# A nanobody against glutathione peroxidase

An arginine in a loop of glutathione peroxidase, from the Telluria group, meets the second binding loop (CDR2) of the starting nanobody. Nearby, a target strand runs alongside the nanobody's CDR3. All structures and binding effects here are computed predictions, with no experimental measurements behind them.

Target sequence: MNATTTPPPLPDRLSVDPKSPHHHLPVLQHDIGIKFNDKERLDVEEYCISEGWIKVAAGKSLDRKGRPMLIKLSGKVEAYYK

Starting nanobody: EVQLQESGGGLVQAGGSLRLSCAASGRTSIIDFMGWFRQAPGKEREFVAEIQLSSGSTYYADSVKGRFTISRDNAKNTVYLQMNSLKPEDTAVYYCAAGNDETDVLEYWGQGTQVTVSS

Predicted complex (target, then binder):
């Protein structure tokens, strides 16, 4: 029996932030592709398919505390294993 | 739901000025801060300026400090971006954005207004 060779189903919502309740290491150890409005994105920090959004850092922009400034963009989200 | 509508974009010569407006409507009581972002073709959306609506506290990207001023009129649910000493590198679509202190994420966006600065 080889349960570790099959990746788990991709969740509706997934975050790369270890502090997020949507952080799922068994999923994240695989290479994951994201399309947003039919265009591949490599900068996605969190997605939600059912609500239709992604969170990304706004380039190299920093907030008042020097942390990456996060923005949430609404649109069509697709996730897949590469 | 919150709707944001930008206005005031256009074509201006380098060294000139423009004033952008962003009017918020809908459930405006849920927004705590508003700001401006910009995106040039082939580049990532970058931060320009932000204002806390209750305190009036402002925050600017280094590239615009001293040239751009964000302000608010809470009675009209509107923020403004006064852009002075414009440079060709300021050419972009300018987006109004809004968020709340609970999430601290810019999640409400306008459709954008084009600013073009000719040399």
């Amino acid at each position: 029996m080889n349960a570790t060779t099959t990746p788990p189903p991709l969740p509706d919502r997934l975050s790369v932030d270890p502090k997020s309740p949507h952080h799922h290491l068994p999923v994240l150890q695989h290479d994951i592709g994201i399309k947003f409005n039919d265009k591949e994105r490599l900068d996605v920090e969190e997605y939600c398919i059912s609500e239709g959004w992604i969170k990304v850092a706004a380039g190299k922009s920093l907030d008042r505390k020097g942390r990456p400034m996060l923005i949430k963009l609404s649109g069509k989200v697709e996730a897949y294993y590469k | 739901e919150v709707q944001l509508q930008e206005s005031g974009g256009g074509l201006v010569q380098a060294g000139g000025s423009l004033r952008l407006s962003c009017a918020a409507s809908g459930r405006t009581s849920i927004i705590d801060f508003m700001g401006w972002f910009r995106q040039a073709p082939g580049k990532e959306r970058e931060f320009v300026a932000e204002i806390q609506l209750s305190s009036g506290s402002t925050y600017y990207a280094d590239s615009v400090k001293g040239r751009f001023t964000i302000s608010r009129d809470n009675a009209k649910n509107t923020v403004y971006l006064q852009m002075n000493s414009l440079k060709p590198e300021d050419t972009a679509v300018y987006y109004c954005a809004a968020g709340n202190d609970e999430t601290d994420v810019l999640e409400y966006w306008g459709q954008g207004t084009q600013v073009t600065v000719s040399s």

Numbering is sequential along each chain, with no antibody scheme. That arginine is the target's Arg64, and it forms a salt bridge with binder Glu50. Binder framework residues Phe37, Phe47 and Trp109 cover target Ala58, Met69 and Ile71. Each step mutates the current lead, the best nanobody so far, and is compared with it.

## Gln52Glu + Val105Ala

Would binding suffer with Gln52Glu + Val105Ala? Yes, it is predicted to suffer badly, and the start remains the lead. Gln52 in CDR2 only grazes target Arg64, while Val105 in CDR3 packs against target Leu70 and Ile71. The variant has no reliable pose, so neither the added charge nor the smaller side chain can be singled out.

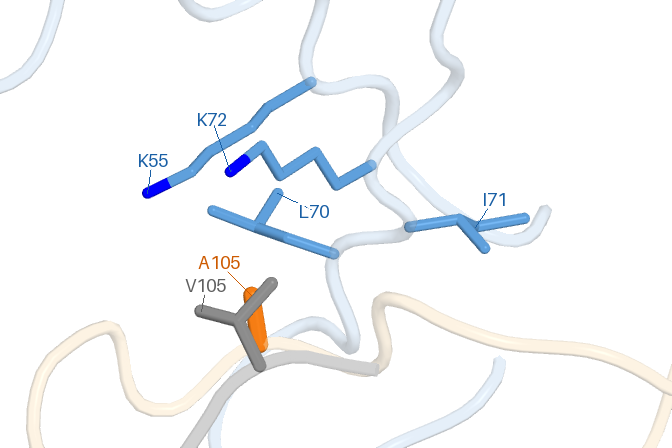
Val105Ala near target Lys55, Leu70, Ile71 and Lys72, with the old side chain gray, the new one orange and the target's residues blue. In every panel, a dashed line is a polar contact in that particular model; the text counts only contacts that most of the models share.

## Tyr59Phe + Asp104Glu + Leu106Ile

How does Tyr59Phe + Asp104Glu + Leu106Ile stack up against the current lead? It comes out ahead in predicted binding and becomes the lead.

Phe59 in CDR2 gives up tyrosine's hydrogen bonds to the backbone of target Leu62 and Asp63 but keeps the packing. In CDR3, Glu104 retains a salt bridge to target Arg67 without crowding the like-charged Asp63. Ile106 adds packing on target Ile71 and a backbone hydrogen bond to Leu70. Any of these could contribute.

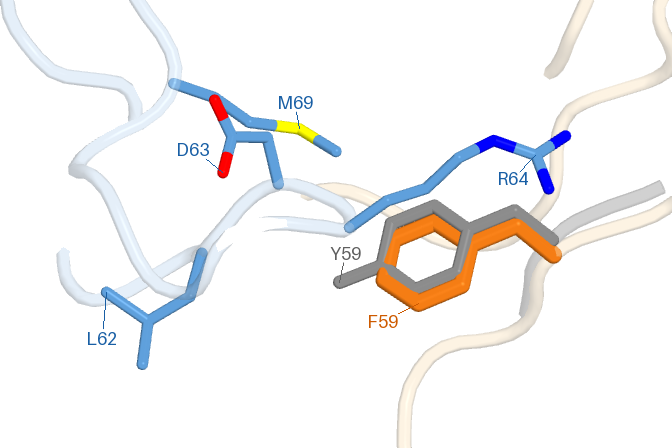
Tyr59Phe beside target Leu62, Asp63, Arg64 and Met69.

## Ile106Phe

Could Ile106Phe strengthen the nanobody's hold? Yes, computed binding improves, and the mutation is carried forward. The ring packs on target Met69 instead of Ile71, keeping the backbone bond to Lys72 but not the one to Leu70. Methionine's flexible, sulfur-containing side chain suits aromatic rings, which may outweigh those losses and some lost packing by binder Phe59 and Val105.

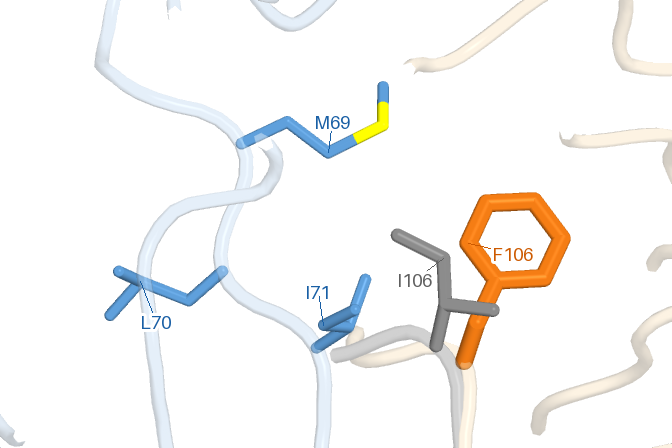
Ile106Phe with target Met69, Leu70 and Ile71.

## Phe59Tyr

Does binding survive Phe59Tyr intact? Yes, it is predicted to stay about the same, and the lead keeps Phe59. The hydroxyl restores hydrogen bonds to the backbone of target Leu62 and Asp63, and either ring packs on those residues and Arg64. The bonds may merely repay the cost of taking the hydroxyl out of water.

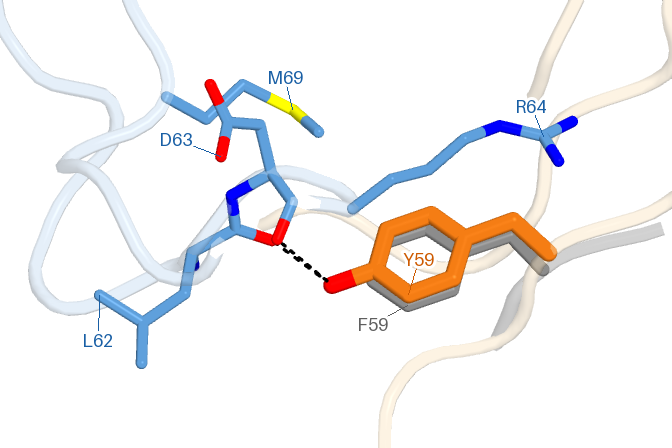
Phe59Tyr against target Leu62, Asp63, Arg64 and Met69.

## Thr58Ser + Phe59Ile + Phe106Glu

Does Thr58Ser + Phe59Ile + Phe106Glu reduce affinity? Yes, predicted affinity falls sharply, and the lead stands. Binder position 58 hardly touches the target either way. Ile59 loses target Leu62, while Glu106 keeps its backbone bond but loses Met69. Framework contacts with target Gly59 and Ser61 also change. Removing both rings is a plausible cause, though neither is tested alone here.

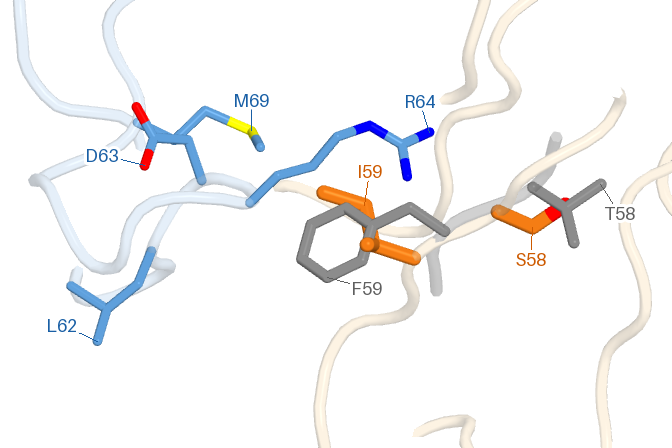
Phe59Ile and Thr58Ser near target Leu62, Asp63, Arg64 and Met69.

## Phe59Val + Val105Pro + Phe106His

Is binding increased, decreased or unchanged by Phe59Val + Val105Pro + Phe106His? It is greatly decreased in the prediction, so none is kept. Val59 packs only on target Arg64, and Pro105 makes no lasting contact. His106 still reaches target Met69 and bonds to the Leu70 backbone, but loses the backbone pairing with Lys72. The whole pose shifts, making blame hard to assign.

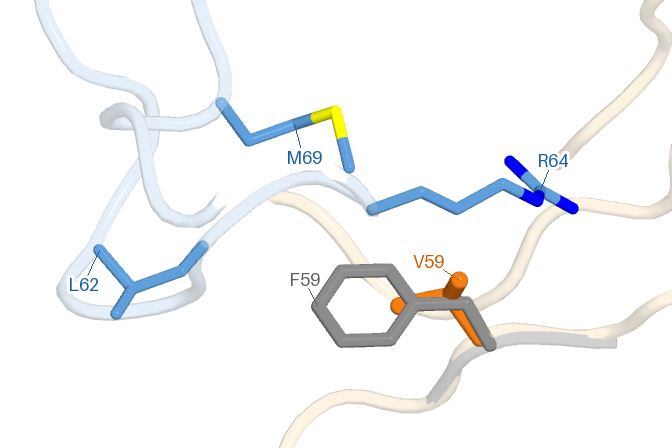
Phe59Val near target Leu62, Arg64 and Met69, with the old binder laid onto the new pose.

## Glu50Ile + Phe59Asp + Glu107Ile

Would Glu50Ile + Phe59Asp + Glu107Ile harm binding? Yes, the predicted loss is large, and the lead is unchanged. The mutations remove Glu50's salt bridge to target Arg64, the ring beside it, and Glu107's salt bridge to target Lys72. Asp59 could also repel target Asp63, but without a dependable pose these remain guesses.

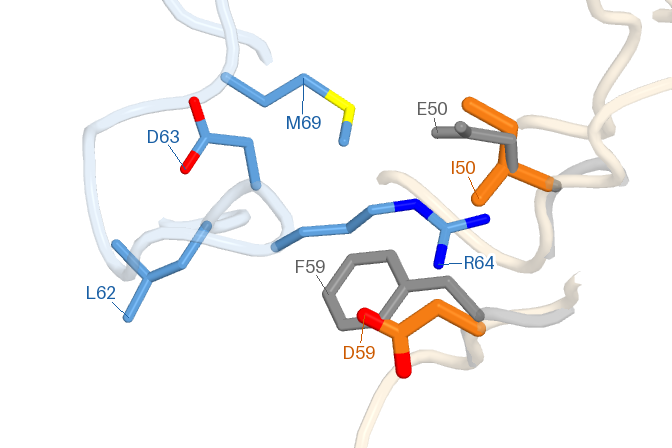
Phe59Asp and Glu50Ile near target Leu62, Asp63, Arg64 and Met69, with the variant laid onto the earlier design's pose.

## Thr103Asp

Where does Thr103Asp stand against the current lead? It is roughly level in computed binding and is not adopted. Thr103 in CDR3 has no stable contact, and aspartate only brushes target Lys72. The charges are complementary, but no salt bridge forms.

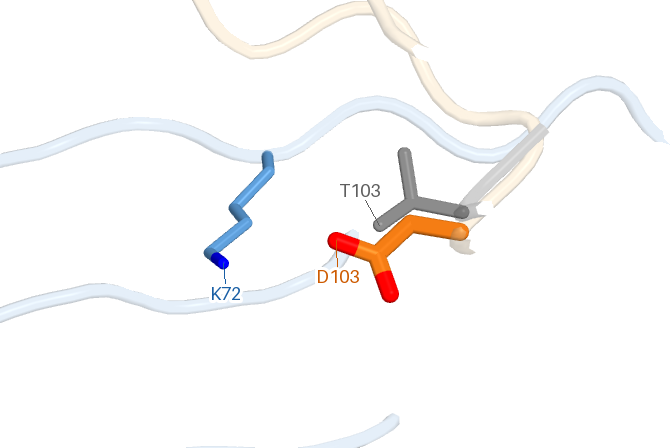
Thr103Asp near target Lys72.

## Phe106Leu + Glu107Pro

Could Phe106Leu + Glu107Pro boost binding? No, predicted binding drops steeply, and the pair is discarded. No trustworthy pose remains to replace the lead's contacts with target Met69 and Lys72. Leu106 was compatible with the starting pose, so suspicion falls on proline, which restricts the backbone and might disturb its pairing with the target strand.

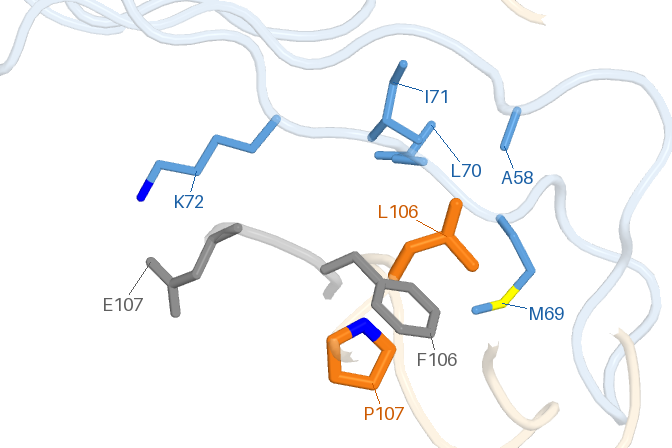
Phe106Leu and Glu107Pro with target Ala58, Met69, Leu70, Ile71 and Lys72.

## Glu50Asp + Gln52Ser + Thr58Leu

Does binding hold up under Glu50Asp + Gln52Ser + Thr58Leu? Yes, it is modelled as about equal, so the lead stays. The shorter Asp50 still forms the salt bridge to target Arg64. Ser52 gives up a marginal contact, and Leu58 stays as peripheral as threonine. Charge may matter more than length at position 50.

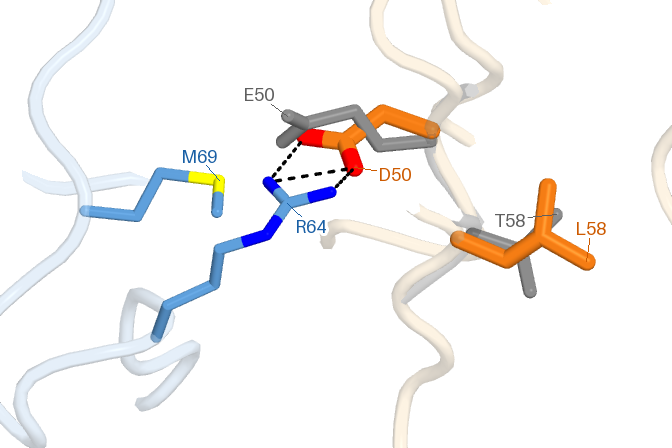
Glu50Asp and Thr58Leu beside target Arg64 and Met69.

## Val105Gly

Does Val105Gly lower affinity? Yes, predicted affinity is far lower, and valine stays. Val105 only skims target Leu70 and Lys72 in the current lead, so its direct contacts hardly explain the drop. Glycine may loosen CDR3, with effects further away: binder Phe59 loses target Leu62, and binder Trp109 loses target Leu73.

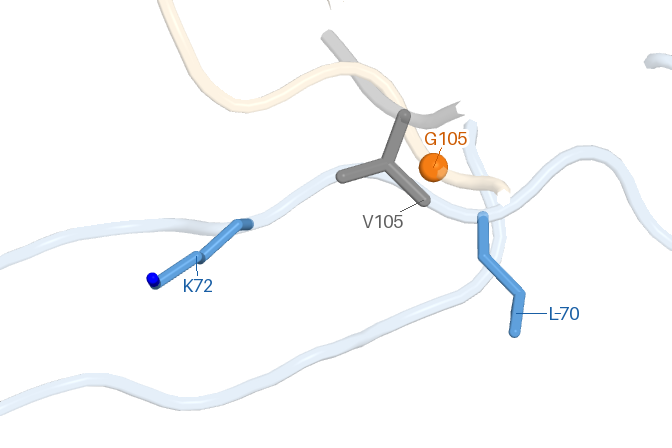
Val105Gly near target Leu70 and Lys72.

## Glu104Asp

Does Glu104Asp raise binding, lower it or leave it unchanged? Computed binding is essentially unchanged, and Glu104 remains. In this lead, glutamate makes only glancing contact with target Arg67, so the shorter aspartate has little to lose by falling out of reach.

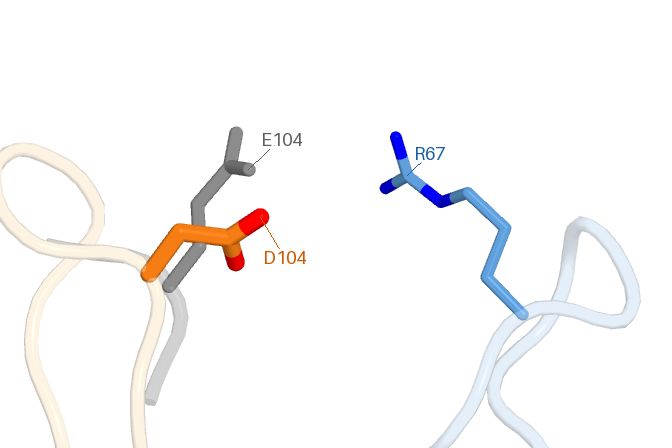
Glu104Asp near target Arg67.

## Ser57Asn + Phe59Tyr + Val105Ile

Would binding suffer with Ser57Asn + Phe59Tyr + Val105Ile? No, it is expected to hold steady, and the lead is retained. Asn57 in CDR2 loses serine's hydrogen bonds to target Arg64, while Tyr59 regains its bonds to that loop's backbone. The larger Ile105 packs on target Lys55, Leu70, Ile71 and Lys72. Gains and losses may cancel, or each may be small.

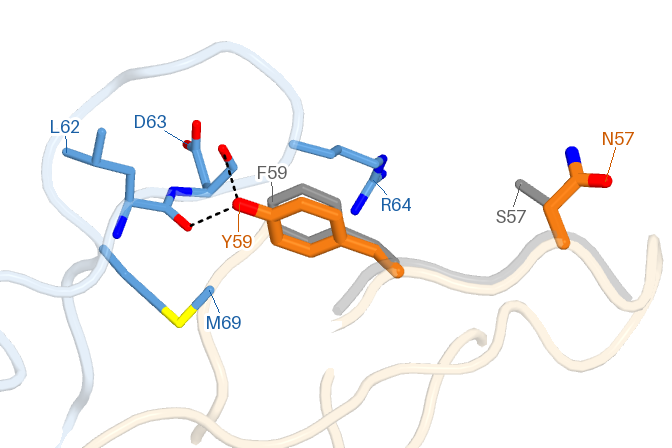
Phe59Tyr and Ser57Asn with target Leu62, Asp63, Arg64 and Met69.

## Glu50Asp + Gln52Leu

How does Glu50Asp + Gln52Leu compare with the current lead? The two are about even in predicted binding, so nothing is carried forward. Asp50 again holds the salt bridge. Leu52 packs on target Arg64, whose hydrocarbon stem can accept a nonpolar neighbor, but binder Ser57 loses a hydrogen bond to that arginine, perhaps offsetting the gain.

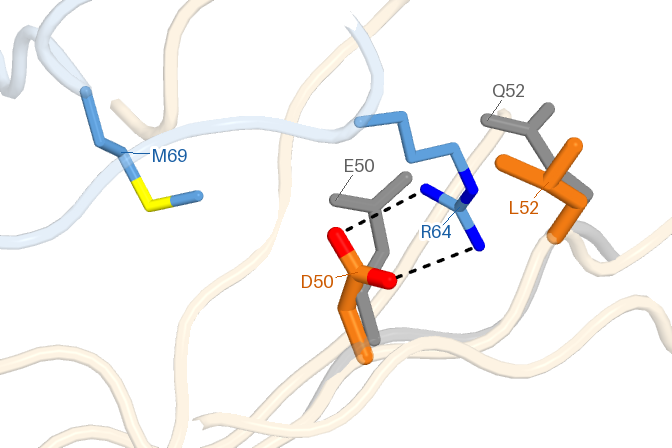
Glu50Asp and Gln52Leu beside target Arg64 and Met69.

## Phe106Tyr

Could Phe106Tyr tighten binding? No, modelled binding stays level, and phenylalanine is kept. Tyrosine preserves both the packing on target Met69 and the backbone bond to Lys72. Its hydroxyl adds no bond to the target, suggesting that the shared ring is what counts.

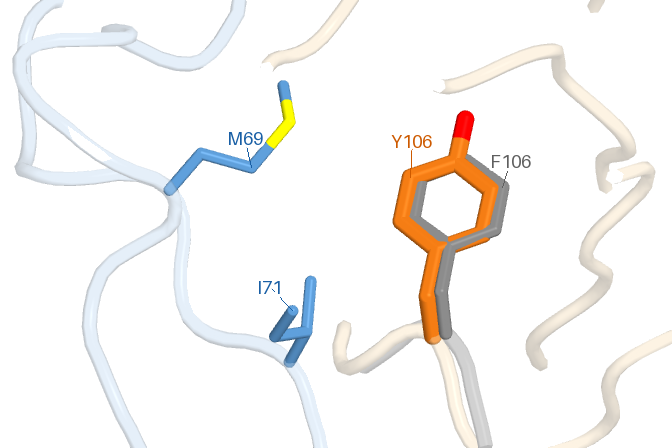
Phe106Tyr with target Met69 and Ile71.

## Phe59Thr

Does binding come through Phe59Thr intact? No, it is predicted to weaken, and the lead stands. The short threonine makes no sustained contact where the ring covered target Leu62, Asp63 and Arg64. Binder Glu104 gains a salt bridge to target Lys65 and the framework contacts rearrange, apparently without making up for the lost packing.

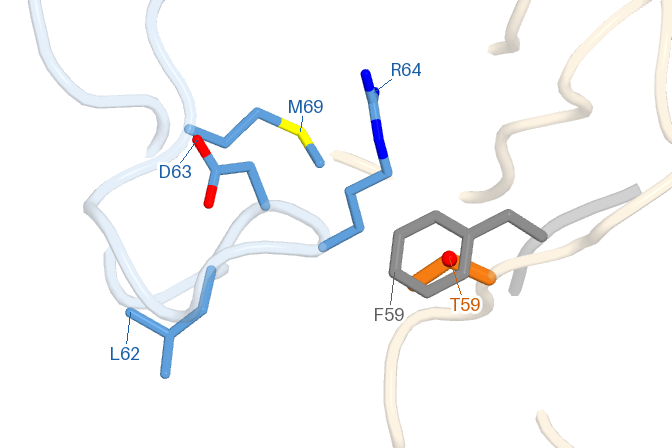
Phe59Thr near target Leu62, Asp63, Arg64 and Met69.

## Thr103Asp + Val105Ala

Does Thr103Asp + Val105Ala reduce affinity? No, predicted affinity rises, and this becomes the lead. Asp103 now forms salt bridges with target Lys55 and Lys72, plus a backbone hydrogen bond to Lys55. Ala105 packs on target Lys55 and Leu70, and binder Phe106 gains a backbone bond to Leu70. Binder Phe37 and Phe59 lose some packing.

Thr103Asp alone made little difference, so alanine may let CDR3 settle close enough for the charges to pair, without glycine's flexibility. Val105Ala also appeared in the first step, with Gln52Glu and an earlier lead, so its effect cannot be read apart from its company.

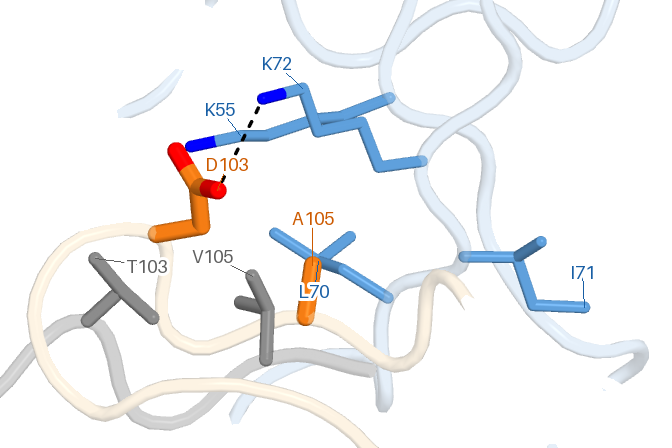
Val105Ala and Thr103Asp with target Lys55, Leu70, Ile71 and Lys72.

## Phe59Gln

Is binding increased, decreased or unchanged by Phe59Gln? The prediction is a decrease, so Phe59 stays. Glutamine bonds to the backbone of target Leu62 and still touches Arg64, but stops packing on Asp63. Binder Glu50 also loses its salt bridge, and binder Phe106 loses target Met69. The ring may help hold these surrounding contacts in place.

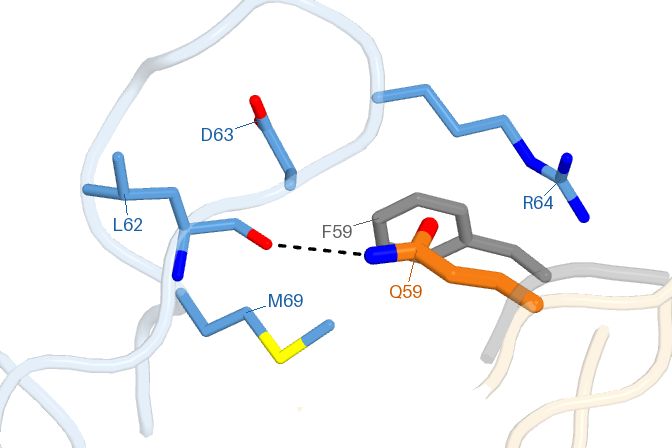
Phe59Gln beside target Leu62, Asp63, Arg64 and Met69.

## Glu107Ile

Would Glu107Ile cost any binding? No, predicted binding holds about steady, and the lead keeps glutamate. Both side chains pack on target Lys72. With binder Asp103 already pairing with that lysine, a charge at 107 seems dispensable.

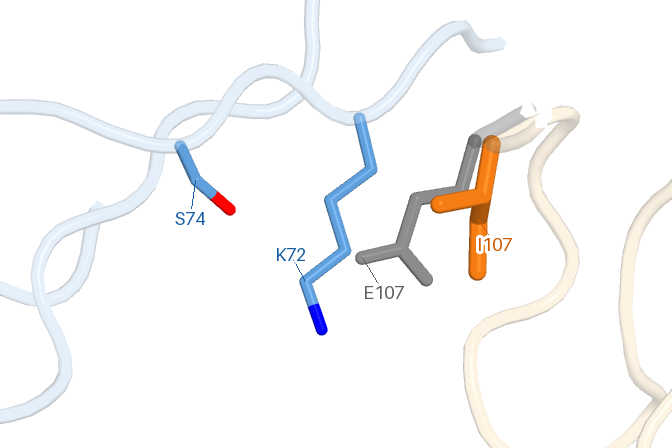
Glu107Ile near target Lys72 and Ser74.

## What this target wants

The best design overall comes from the Thr103Asp + Val105Ala step and is predicted to bind far better than the start, in a confidently modelled pose. It carries Tyr59Phe + Thr103Asp + Asp104Glu + Val105Ala + Leu106Phe.

Final nanobody: EVQLQESGGGLVQAGGSLRLSCAASGRTSIIDFMGWFRQAPGKEREFVAEIQLSSGSTFYADSVKGRFTISRDNAKNTVYLQMNSLKPEDTAVYYCAAGNDEDEAFEYWGQGTQVTVSS

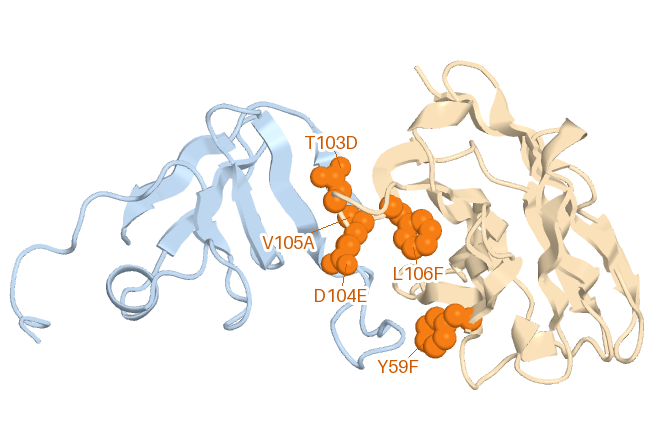
The whole final complex, with the target pale blue, the binder pale orange and the side chains that differ from the start as orange spheres.

The predictions favor aromatic rings, phenylalanine or tyrosine, at two binder positions: 59, against the target loop around Asp63 and Arg64, and 106, against target Met69. They favor keeping an acid at 50 for target Arg64, and combining Asp103 with Ala105 to engage target Lys55 and Lys72. The CDR3 backbone pairs with target Leu70 and Lys72, while framework Phe37, Phe47 and Trp109, never mutated here, supply hydrophobic packing.

Binder positions 52, 58, 104 and 107 tolerate some changes. The predictions argue against threonine or glutamine at 59 and glycine at 105. Proline at 105 or 107, glutamate at 52 and loss of the acid at 50 also call for caution, though each fared poorly only alongside other mutations.